# Reading a nanobody interface on an Xre/MbcA/ParS-like toxin-binding domain

The target is an antitoxin Xre/MbcA/ParS-like toxin-binding domain-containing protein from unclassified Polaromonas.

Target sequence: MDSQYDAKFIEDLQEAGLAPMLSPTRYISALGIDAKTLARNAGVPVSAVTKAPDAANIQRYLRNNLRVIKAAYDVSGGDLAKSLHWFRTEPLPMFGQRTAEQMVSAGQVDDVIRLIDSFHAGAAG

Starting nanobody, the first parent sequence, numbered straight along the chain: QVQLQESGGGLVQAGGSLRLSCAASGTPLSRYAIGWYRQAPGKQREWVAGIAIGNATFYADFVKGRFTISRDNAKNTVFLQMNSLKPEDTAVYYCNRFLLLSRGGLGPWGKGTQVTVSS

Predicted starting complex, target first:
């Protein structure tokens, strides 16, 4: 586990001096994807990723992804690498084998959060 | 320590119904998300349905609309109501804790309960 990366991951995506704006470029680097993939997932032209990073739809998509990644991170016990891998690659049977990333791209972020929160529900302890 | 025991399986004709039980001793099941899984001969074990700690329910696509998972905390038991059974539902059914992003792992598997659906 990389605790420096975990704690700094979210802060680095907000780019100093431009808070609370999220950086699409830093996001694609952190997840190991490319601009075409981000654009497809966010439903924007590829050029918007670099030329209009502050666009509301890009920012909303990034915020929703981070909501899900943060929730998974908390459930994983602070394992960012596992959380990112899960987010991008794990097919979810209850969602027709779609990944959490695919669910967010389809505008269904709240369903993913409800799933994750159901494992957090505080009956224990 | 959670120890789970499956029951309620049997032989049933296609279109019939069965109700499976997952009973616990040692600790309240209300503290865990519980999943039903199944394994047909020569196939990998697959998730069927789950009930979260907060009682939200989730189903695999291949059983949606036919199966209903529920929890009865007074009996410390989770049920799987299986309706409109098909021959492809034939399998040994297991319950276990189910974990999203595993942190503590699943508990040990029980013996399961056999469900056989004849045509």
């Amino acid at each position: 586990m990389d605790s420096q990366y975990d704690a700094k991951f979210i802060e680095d995506l907000q780019e100093a001096g431009l808070a609370p704006m999220l950086s699409p470029t830093r996001y694609i680097s952190a997840l190991g994807i490319d601009a075409k993939t981000l654009a497809r997932n966010a439903g924007v032209p590829v050029s918007a990723v670099t030329k209009a990073p502050d666009a509301a739809n890009i920012q909303r998509y990034l915020r929703n992804n981070l909501r899900v990644i943060k929730a998974a991170y908390d459930v994983s016990g602070g394992d960012l690498a596992k959380s990112l891998h899960w987010f991008r690659t794990e097919p979810l049977p209850m969602f027709g084998q779609r990944t959490a990333e695919q669910m967010v791209s389809a505008g269904q972020v709240d369903d993913v959060i409800r799933l994750i929160d159901s494992f957090h529900a505080g009956a224990a302890g | 320590q959670v120890q789970l025991q499956e029951s309620g399986g049997g032989l049933v004709q296609a279109g019939g119904s069965l109700r499976l039980s997952c009973a616990a001793s040692g600790t309240p099941l209300s503290r865990y998300a519980i999943g039903w899984y199944r394994q047909a001969p020569g196939k990998q074990r697959e998730w069927v349905a789950g009930i979260a700690i907060g009682n939200a329910t989730f189903y695999a696509d291949f059983v949606k609309g036919r199966f209903t998972i529920s929890r009865d905390n007074a009996k410390n038991t989770v049920f799987l109501q299986m309706n409109s059974l098909k021959p492809e539902d034939t399998a040994v059914y297991y319950c276990n804790r189910f974990l999203l992003l595993s942190r503590g792992g699943l508990g040990p598997w029980g013996k399961g309960t056999q469900v056989t659906v004849s045509s």

Every structure and every change in binding described here is computed; none has been measured.

## Tyrosine in place of Gly54, asparagine in place of Phe58, isoleucine in place of Leu101

Q: In the binder's CDR2, Gly54 lightly touches target Ser118 and Ala121, and Phe58 rests on target Met94 and Leu115. In CDR3, Leu101 sits among target Ala72, Val75, Ser76 and Trp86. True or false: putting tyrosine, asparagine and isoleucine at these three positions makes the nanobody a weaker binder of the target.

A: True; it is predicted to become weaker, and the parent sequence stays as it was. The model finds no reliable placement for the variant, so its new contacts are unknown. Asparagine is smaller and more polar than phenylalanine, which may suit Met94 and Leu115 poorly, but the three substitutions cannot be separated.

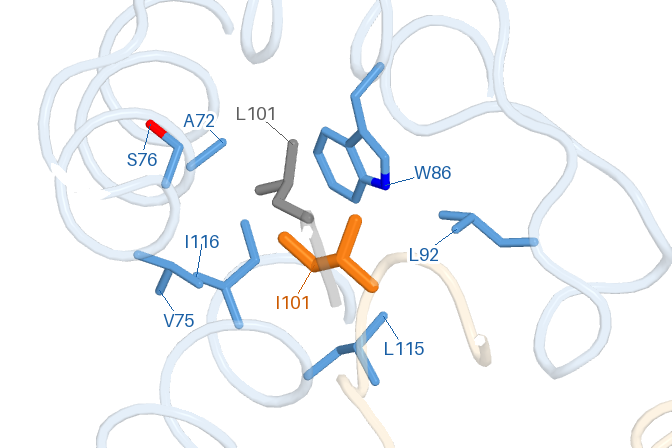
Close-up of isoleucine in place of Leu101, laid onto the earlier design's pose, near target Ala72, Val75, Ser76 and Trp86; the old side chain is gray, the new one orange and the target's residues blue. Here and below, any dashes link polar atoms that lie close in one sampled model; the text follows the consensus of the predictions, so the two can differ.

## Serine in place of Ala52, tyrosine in place of Phe98

Q: Ala52 in CDR2 meets target Ser118, and Phe98 in CDR3 lies against target Phe119. Might the variant with serine in place of Ala52 and tyrosine in place of Phe98 be expected to bind the target more poorly?

A: Yes, poorer binding is expected, and neither substitution is kept. Each adds only a hydroxyl group. With no dependable pose to read contacts from, the reason stays open.

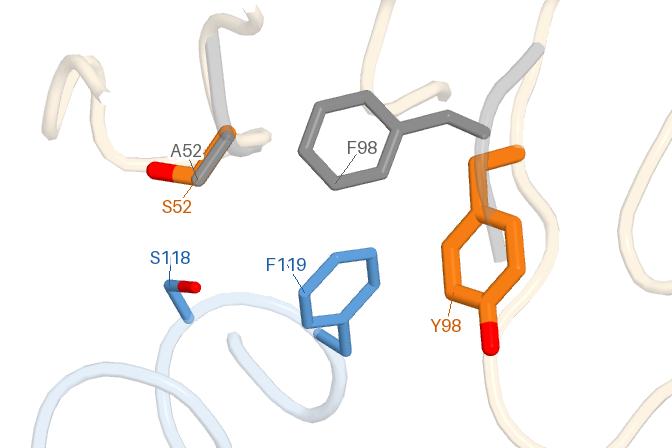
Close-up of tyrosine in place of Phe98 and serine in place of Ala52, laid onto the earlier design's pose, with target Ser118 and Phe119.

## Aspartate in place of Ala52, phenylalanine in place of Leu101

Q: The parent's Ala52 still meets target Ser118, and Leu101 still sits among target Ala72, Val75, Ser76 and Trp86. Quick question: does aspartate in place of Ala52, together with phenylalanine in place of Leu101, make the nanobody bind the target better?

A: No, it is predicted to bind worse, so the parent sequence is unchanged. The modelled pose is too uncertain to show new contacts. Phenylalanine remains greasy, whereas aspartate brings a negative charge to a small contact; that may be the costlier change, though the pair was only tried together.

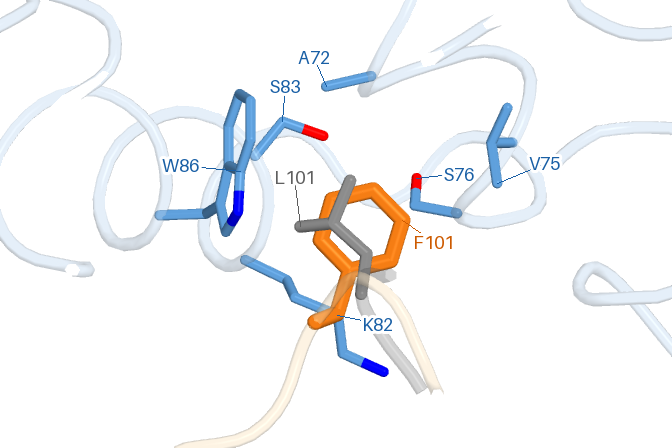
Close-up of phenylalanine in place of Leu101, with target Ala72, Val75, Ser76, Lys82, Ser83 and Trp86.

## Histidine in place of Phe58, arginine in place of Leu101

Q: Phe58 covers target Met94 and Leu115, and Leu101 touches target Ala72, Val75, Ser76 and Trp86. Is the variant with histidine in place of Phe58 and arginine in place of Leu101 predicted to strengthen or weaken binding to the target?

A: Predicted to weaken it; both substitutions are dropped. No trustworthy contacts emerge for either new residue. A likely factor is arginine's charge, which fits badly beside Ala72, Val75 and Trp86, but histidine may contribute too.

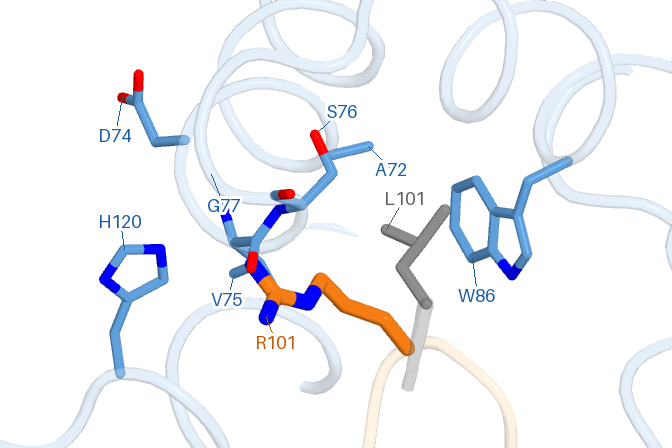
Close-up of arginine in place of Leu101, laid onto the earlier design's pose, near target Ala72, Asp74, Val75, Ser76 and Trp86.

## Lysine in place of Phe98, arginine in place of Leu100, aspartate in place of Leu101

Q: These three CDR3 neighbors are all greasy. Phe98 meets target Phe119; Leu100 meets target Trp86, Leu115, Ile116 and Phe119; Leu101 meets target Ala72, Val75, Ser76 and Trp86. If lysine, arginine and aspartate took their places, would you call the result a stronger or weaker binder?

A: Weaker, as modelled, and the parent sequence stands. The prediction gives no firm pose. Three charged side chains replacing three greasy ones probably cost the loop its fit to a largely nonpolar surface, though no single one can be blamed.

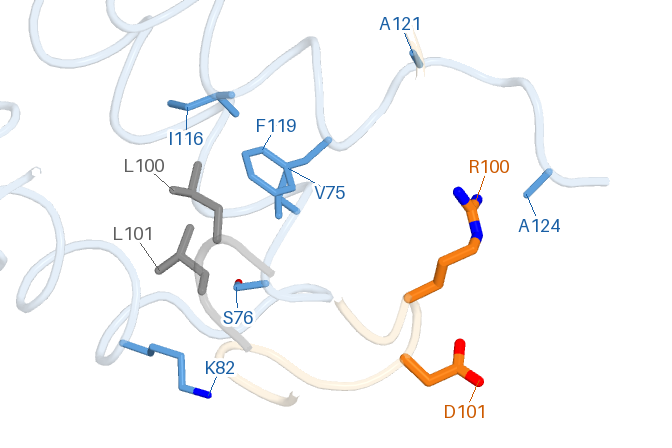
Close-up of arginine in place of Leu100 and aspartate in place of Leu101, laid onto the earlier design's pose, near target Val75, Ser76, Lys82, Ile116 and Phe119.

## Leucine in place of Phe58, arginine in place of Leu100

Q: Phe58 rests on target Met94 and Leu115, while Leu100 reaches target Trp86, Leu115, Ile116 and Phe119. True or false: leucine in place of Phe58 plus arginine in place of Leu100 makes the nanobody a weaker binder of the target.

A: True; weaker binding is predicted, and nothing is carried forward. The new contacts cannot be read with confidence. Leucine at 58 is still greasy, so the charge at 100 is the likelier problem, but this variant does not prove it.

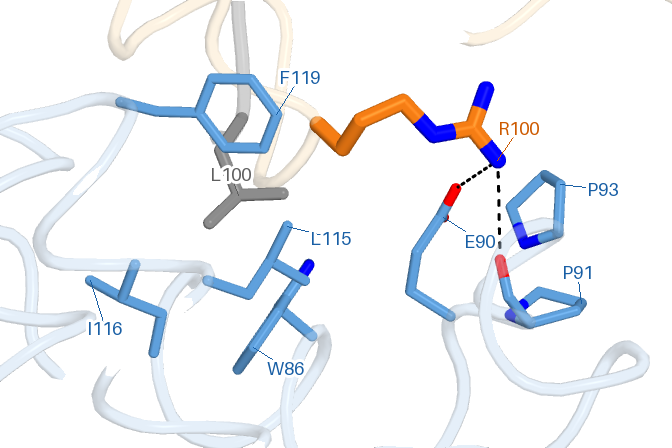
Close-up of arginine in place of Leu100, with target Trp86, Glu90, Leu115, Ile116 and Phe119.

## Leucine in place of Phe58, histidine in place of Tyr59, proline in place of Leu99

Q: Phe58 covers target Met94 and Leu115, its CDR2 neighbor Tyr59 only grazes target Pro93 and Met94, and Leu99 in CDR3 has no lasting contact with the target. Might the variant with leucine, histidine and proline at these positions be expected to bind the target more poorly?

A: Yes, poorer binding is expected, and the parent sequence remains. Again no settled pose is predicted. The old contacts do not show which substitution matters; proline's rigid backbone may disturb CDR3, but that is only a possibility.

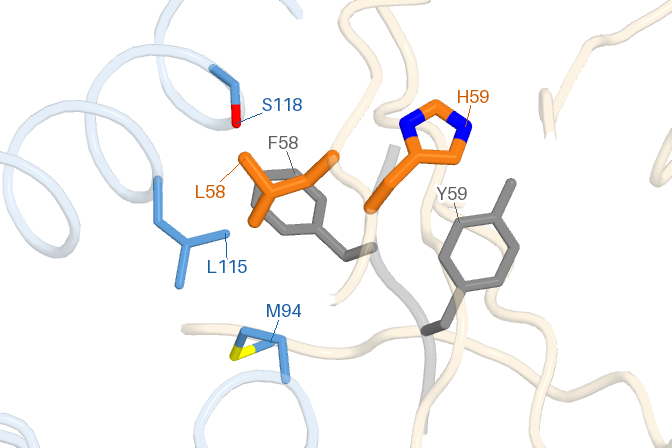
Close-up of leucine in place of Phe58 and histidine in place of Tyr59, with target Met94, Leu115 and Ser118.

## Phenylalanine in place of Ala52, proline in place of Ile53

Q: Ala52 meets target Ser118, and Ile53 beside it lightly brushes target Ser118, Phe119 and Ala123. Quick question: does phenylalanine in place of Ala52, with proline in place of Ile53, make the nanobody bind the target better?

A: Yes, binding is predicted to go up, and both substitutions join the parent sequence. Phe52 now touches target Leu115, Ser118 and Phe119, and Pro53 touches target Gly122. Elsewhere, binder Phe58 gains target Arg114 and Phe98 gains target Pro93. The larger aromatic side chain at 52 probably helps by covering more greasy surface, though proline came with it.

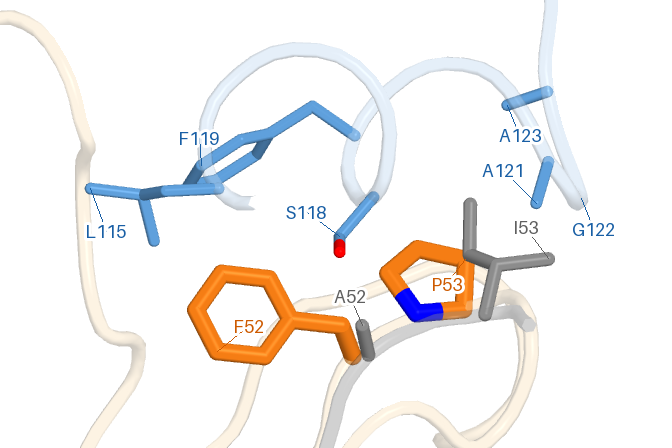
Close-up of proline in place of Ile53 and phenylalanine in place of Ala52, with target Leu115, Ser118, Phe119 and Gly122.

## Tyrosine in place of Phe58, phenylalanine in place of Leu101

Q: In the new parent, Phe58 touches target Met94, Phe95, Arg114 and Leu115, and Leu101 touches target Ser76, Lys82 and Trp86. Is the variant with tyrosine in place of Phe58 and phenylalanine in place of Leu101 predicted to strengthen or weaken binding to the target?

A: Predicted to strengthen it, and both substitutions are kept. Tyr58 holds target Met94 and Leu115, while Phe101 meets target Ala72 and Val75 as well as Ser76, Lys82 and Trp86. Binder Tyr32 also gains target Ala124. Phenylalanine's larger greasy surface is a plausible reason. It did not rescue the earlier variant with Asp52, so its surroundings may matter.

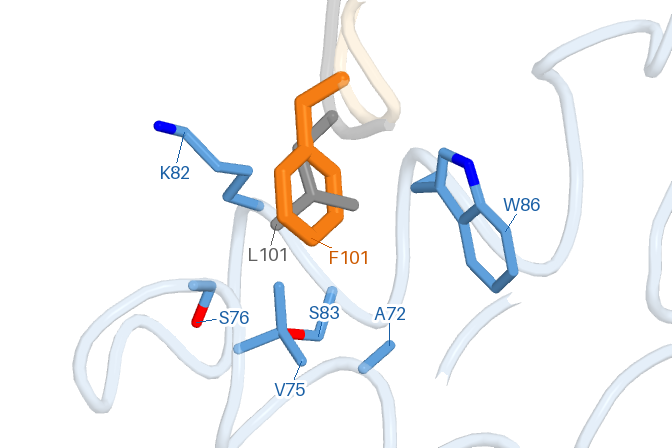
Close-up of phenylalanine in place of Leu101, with target Ala72, Val75, Ser76, Lys82, Ser83 and Trp86.

## Leucine in place of Phe52, glutamine in place of Arg103

Q: Phe52 now lies on target Leu115, Ser118 and Phe119, and Arg103 in CDR3 lightly touches target His85 and Glu90. If leucine replaced Phe52 and glutamine replaced Arg103, would you call the result a stronger or weaker binder?

A: Weaker, by prediction, so the parent sequence keeps Phe52 and Arg103. The whole pose shifts. Leu52 touches target Phe95, Asp111 and Leu115 instead, and Gln103 has no lasting contact. Binder Ala33 trades target Phe119 for Met94, and Trp47 loses target Pro93. Leucine's smaller, ringless side chain may anchor CDR2 less well, but the glutamine could also contribute.

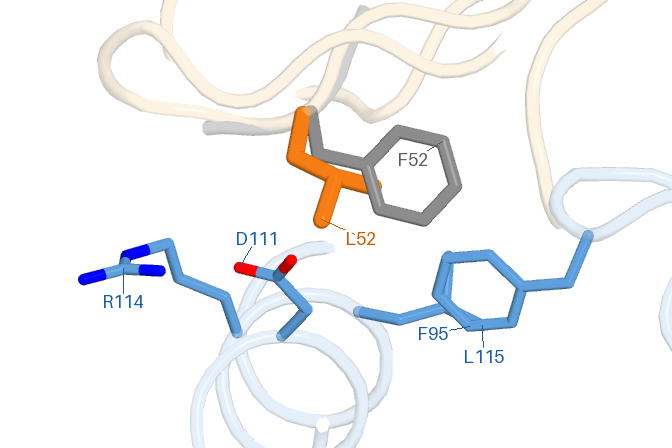
Close-up of leucine in place of Phe52, the old binder laid onto the new pose, with target Phe95, Asp111, Arg114 and Leu115.

## Tyrosine in place of Phe101, tyrosine in place of Ser102

Q: Phe101 touches target Ala72, Val75, Ser76, Lys82 and Trp86. Next to it, Ser102 hydrogen-bonds to target Glu90 through both its backbone and its side chain. True or false: tyrosine at both positions makes the nanobody a weaker binder of the target.

A: True; it is predicted to become much weaker, and the parent sequence is untouched. Tyr101 keeps target Ser76, Lys82 and Trp86 but loses Ala72 and Val75. Tyr102 only skims target Lys82, and binder Tyr32 loses target Ala124. The missing hydrogen bonds to Glu90 are a likely part of the cost, though both substitutions were made at once.

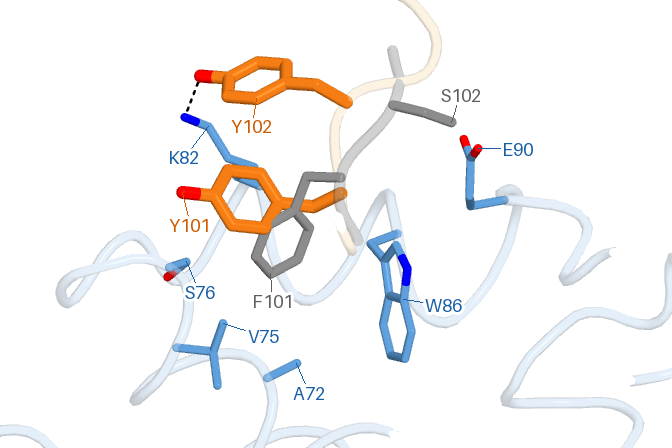
Close-up of tyrosine in place of Phe101 and of Ser102, with target Ala72, Val75, Ser76, Lys82, Trp86 and Glu90.

## Glycine in place of Asn55, aspartate in place of Leu99, leucine in place of Arg103

Q: Asn55 in CDR2 and Leu99 in CDR3 have no lasting contact with the target, and Arg103 lightly touches target His85 and Glu90. Might the variant with glycine, aspartate and leucine at these positions be expected to bind the target more poorly?

A: No; it should bind far better, according to the prediction, and all three substitutions enter the parent sequence. The pose shifts. Leu103 settles on target Glu90, Leu92 and Pro93, Asp99 slightly touches target Phe119, and Gly55 still makes no lasting contact. Binder Pro53 gains target Phe119, and Leu100 gains target Ala72 and Val75. Greasy Leu103 beside Leu92 and Pro93 is a reasonable explanation, but the three were not tested apart.

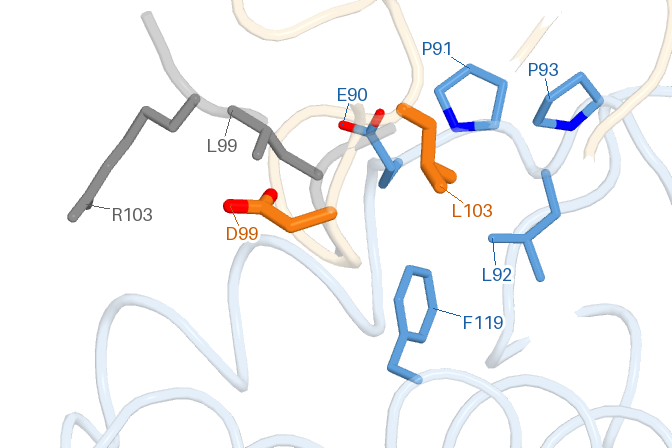
Close-up of leucine in place of Arg103 and aspartate in place of Leu99, the old binder laid onto the new pose, with target Glu90, Leu92, Pro93 and Phe119.

## Leucine in place of Phe52, asparagine in place of Gly54, isoleucine in place of Leu103

Q: Phe52 covers target Leu115, Ser118 and Phe119, Gly54 lightly touches target Ser118 and Ala121, and Leu103 rests on target Glu90, Leu92 and Pro93. Quick question: does leucine, asparagine and isoleucine at these positions make the nanobody bind the target better?

A: No, predicted binding stays about the same, and the parent sequence does not change. Leu52 keeps target Ser118 and Phe119 but loses Leu115. Asn54 gains a backbone-to-backbone hydrogen bond with target Ser118, and Ile103 touches target Pro93 and Met94. Binder Tyr58 loses target Phe95. Gains and losses may roughly cancel.

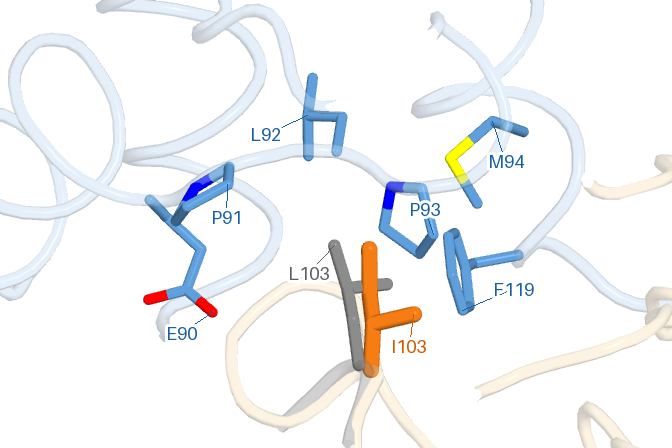
Close-up of isoleucine in place of Leu103, with target Glu90, Leu92, Pro93, Met94 and Phe119.

## Serine in place of Ala56, phenylalanine in place of Tyr59

Q: Both residues are in CDR2 at the edge of the interface: Ala56 grazes target Ser118, and Tyr59 grazes target Met94. Is the variant with serine in place of Ala56 and phenylalanine in place of Tyr59 predicted to strengthen or weaken binding to the target?

A: Neither; predicted binding stays about the same, and the parent sequence is retained. Ser56 and Phe59 make the same slight contacts as before. Each substitution gains or loses just a hydroxyl group, which probably matters little at such lightly used positions.

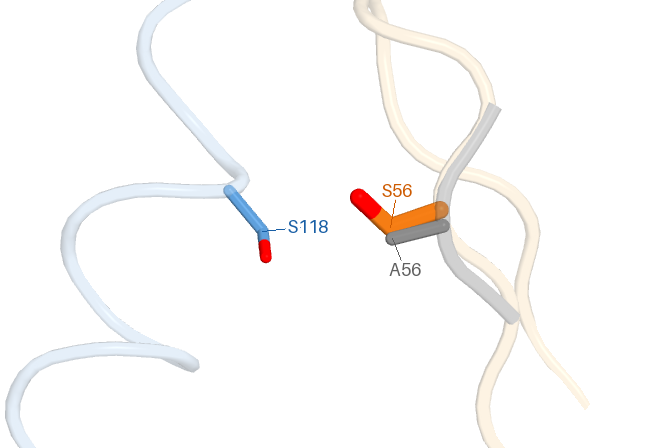
Close-up of serine in place of Ala56, with target Ser118.

## Leucine in place of Phe52, alanine in place of Leu100, phenylalanine in place of Leu103

Q: Phe52 covers target Leu115, Ser118 and Phe119. Leu100 touches target Ala72, Val75, Trp86, Ile116 and Phe119, and its backbone hydrogen-bonds to Trp86. Leu103 rests on target Glu90, Leu92 and Pro93. If leucine, alanine and phenylalanine took their places, would you call the result a stronger or weaker binder?

A: Much weaker, as predicted, and none of the three is kept. The pose is different. Ala100 touches only target Phe119, and Leu52 moves to target Met94, Phe95, Asp111 and Leu115. Phe103 leaves its old contacts for target Ala72, Val75, Ser76, Lys82, Ser83 and Trp86. Alanine is probably too small to replace Leu100's broad contact, though the other two changes may share the cost.

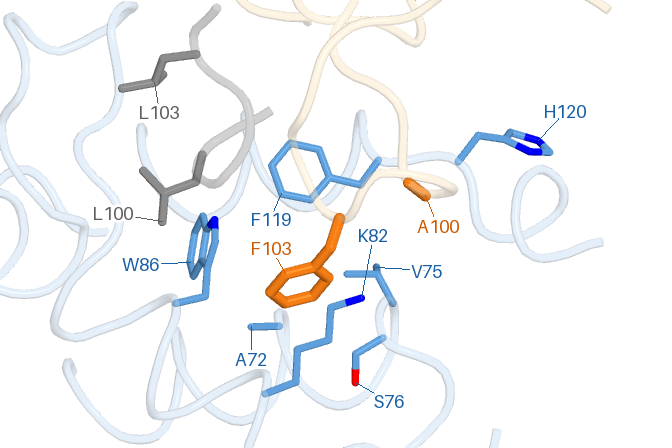
Close-up of phenylalanine in place of Leu103 and alanine in place of Leu100, the old binder laid onto the new pose, with target Ala72, Val75, Ser76, Lys82, Trp86 and Phe119.

## The best design

The best design is the parent sequence left after the last variant. It carries Phe52, Pro53, Gly55, Tyr58, Asp99, Phe101 and Leu103, and is predicted to bind far better than the starting nanobody.

Final sequence: QVQLQESGGGLVQAGGSLRLSCAASGTPLSRYAIGWYRQAPGKQREWVAGIFPGGATYYADFVKGRFTISRDNAKNTVFLQMNSLKPEDTAVYYCNRFDLFSLGGLGPWGKGTQVTVSS

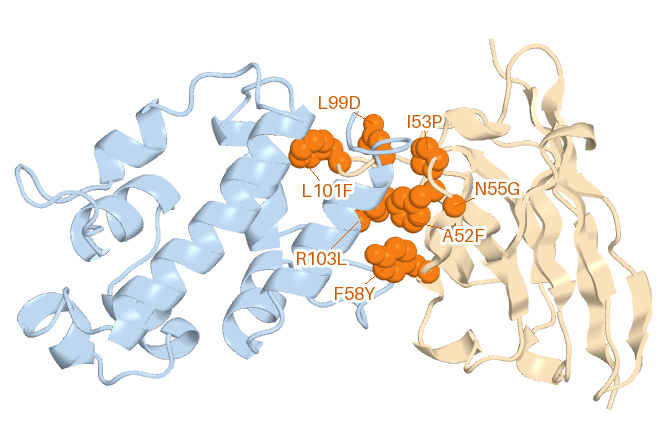
The whole final complex, with the target pale blue, the binder pale orange, and the side chains that differ from the start shown as orange spheres.

## What this target wants from a binder

The predictions favor a greasy, partly aromatic binder surface. In CDR3, Leu100 and Phe101 carry much of the interface, against target Ala72, Val75 and Trp86. Every variant with a charge at either position is predicted to be weaker, as is the one with alanine at 100, though always alongside other substitutions. Phenylalanine at 101 appears in both a weaker and a stronger variant, so its benefit seems to depend on the rest of the design.

At 103, leucine suits target Leu92 and Pro93, and isoleucine appears tolerable. Glutamine and phenylalanine there appear only in weaker variants. Ser102 is worth keeping for its hydrogen bonds to target Glu90. Phe98, against target Phe119, has no predicted successful replacement.

In CDR2, position 52 favors a large aromatic side chain over target Leu115, Ser118 and Phe119; leucine there gives mixed results. Position 58 favors an aromatic ring, phenylalanine or tyrosine, over target Met94 and Leu115. Positions 56 and 59 seem to tolerate small changes. The parts played by Pro53, Gly55 and Asp99 remain unresolved, because each arrived with other substitutions.

The main things to avoid are charges in the greasy center of CDR3, and changes that trim its broad contacts.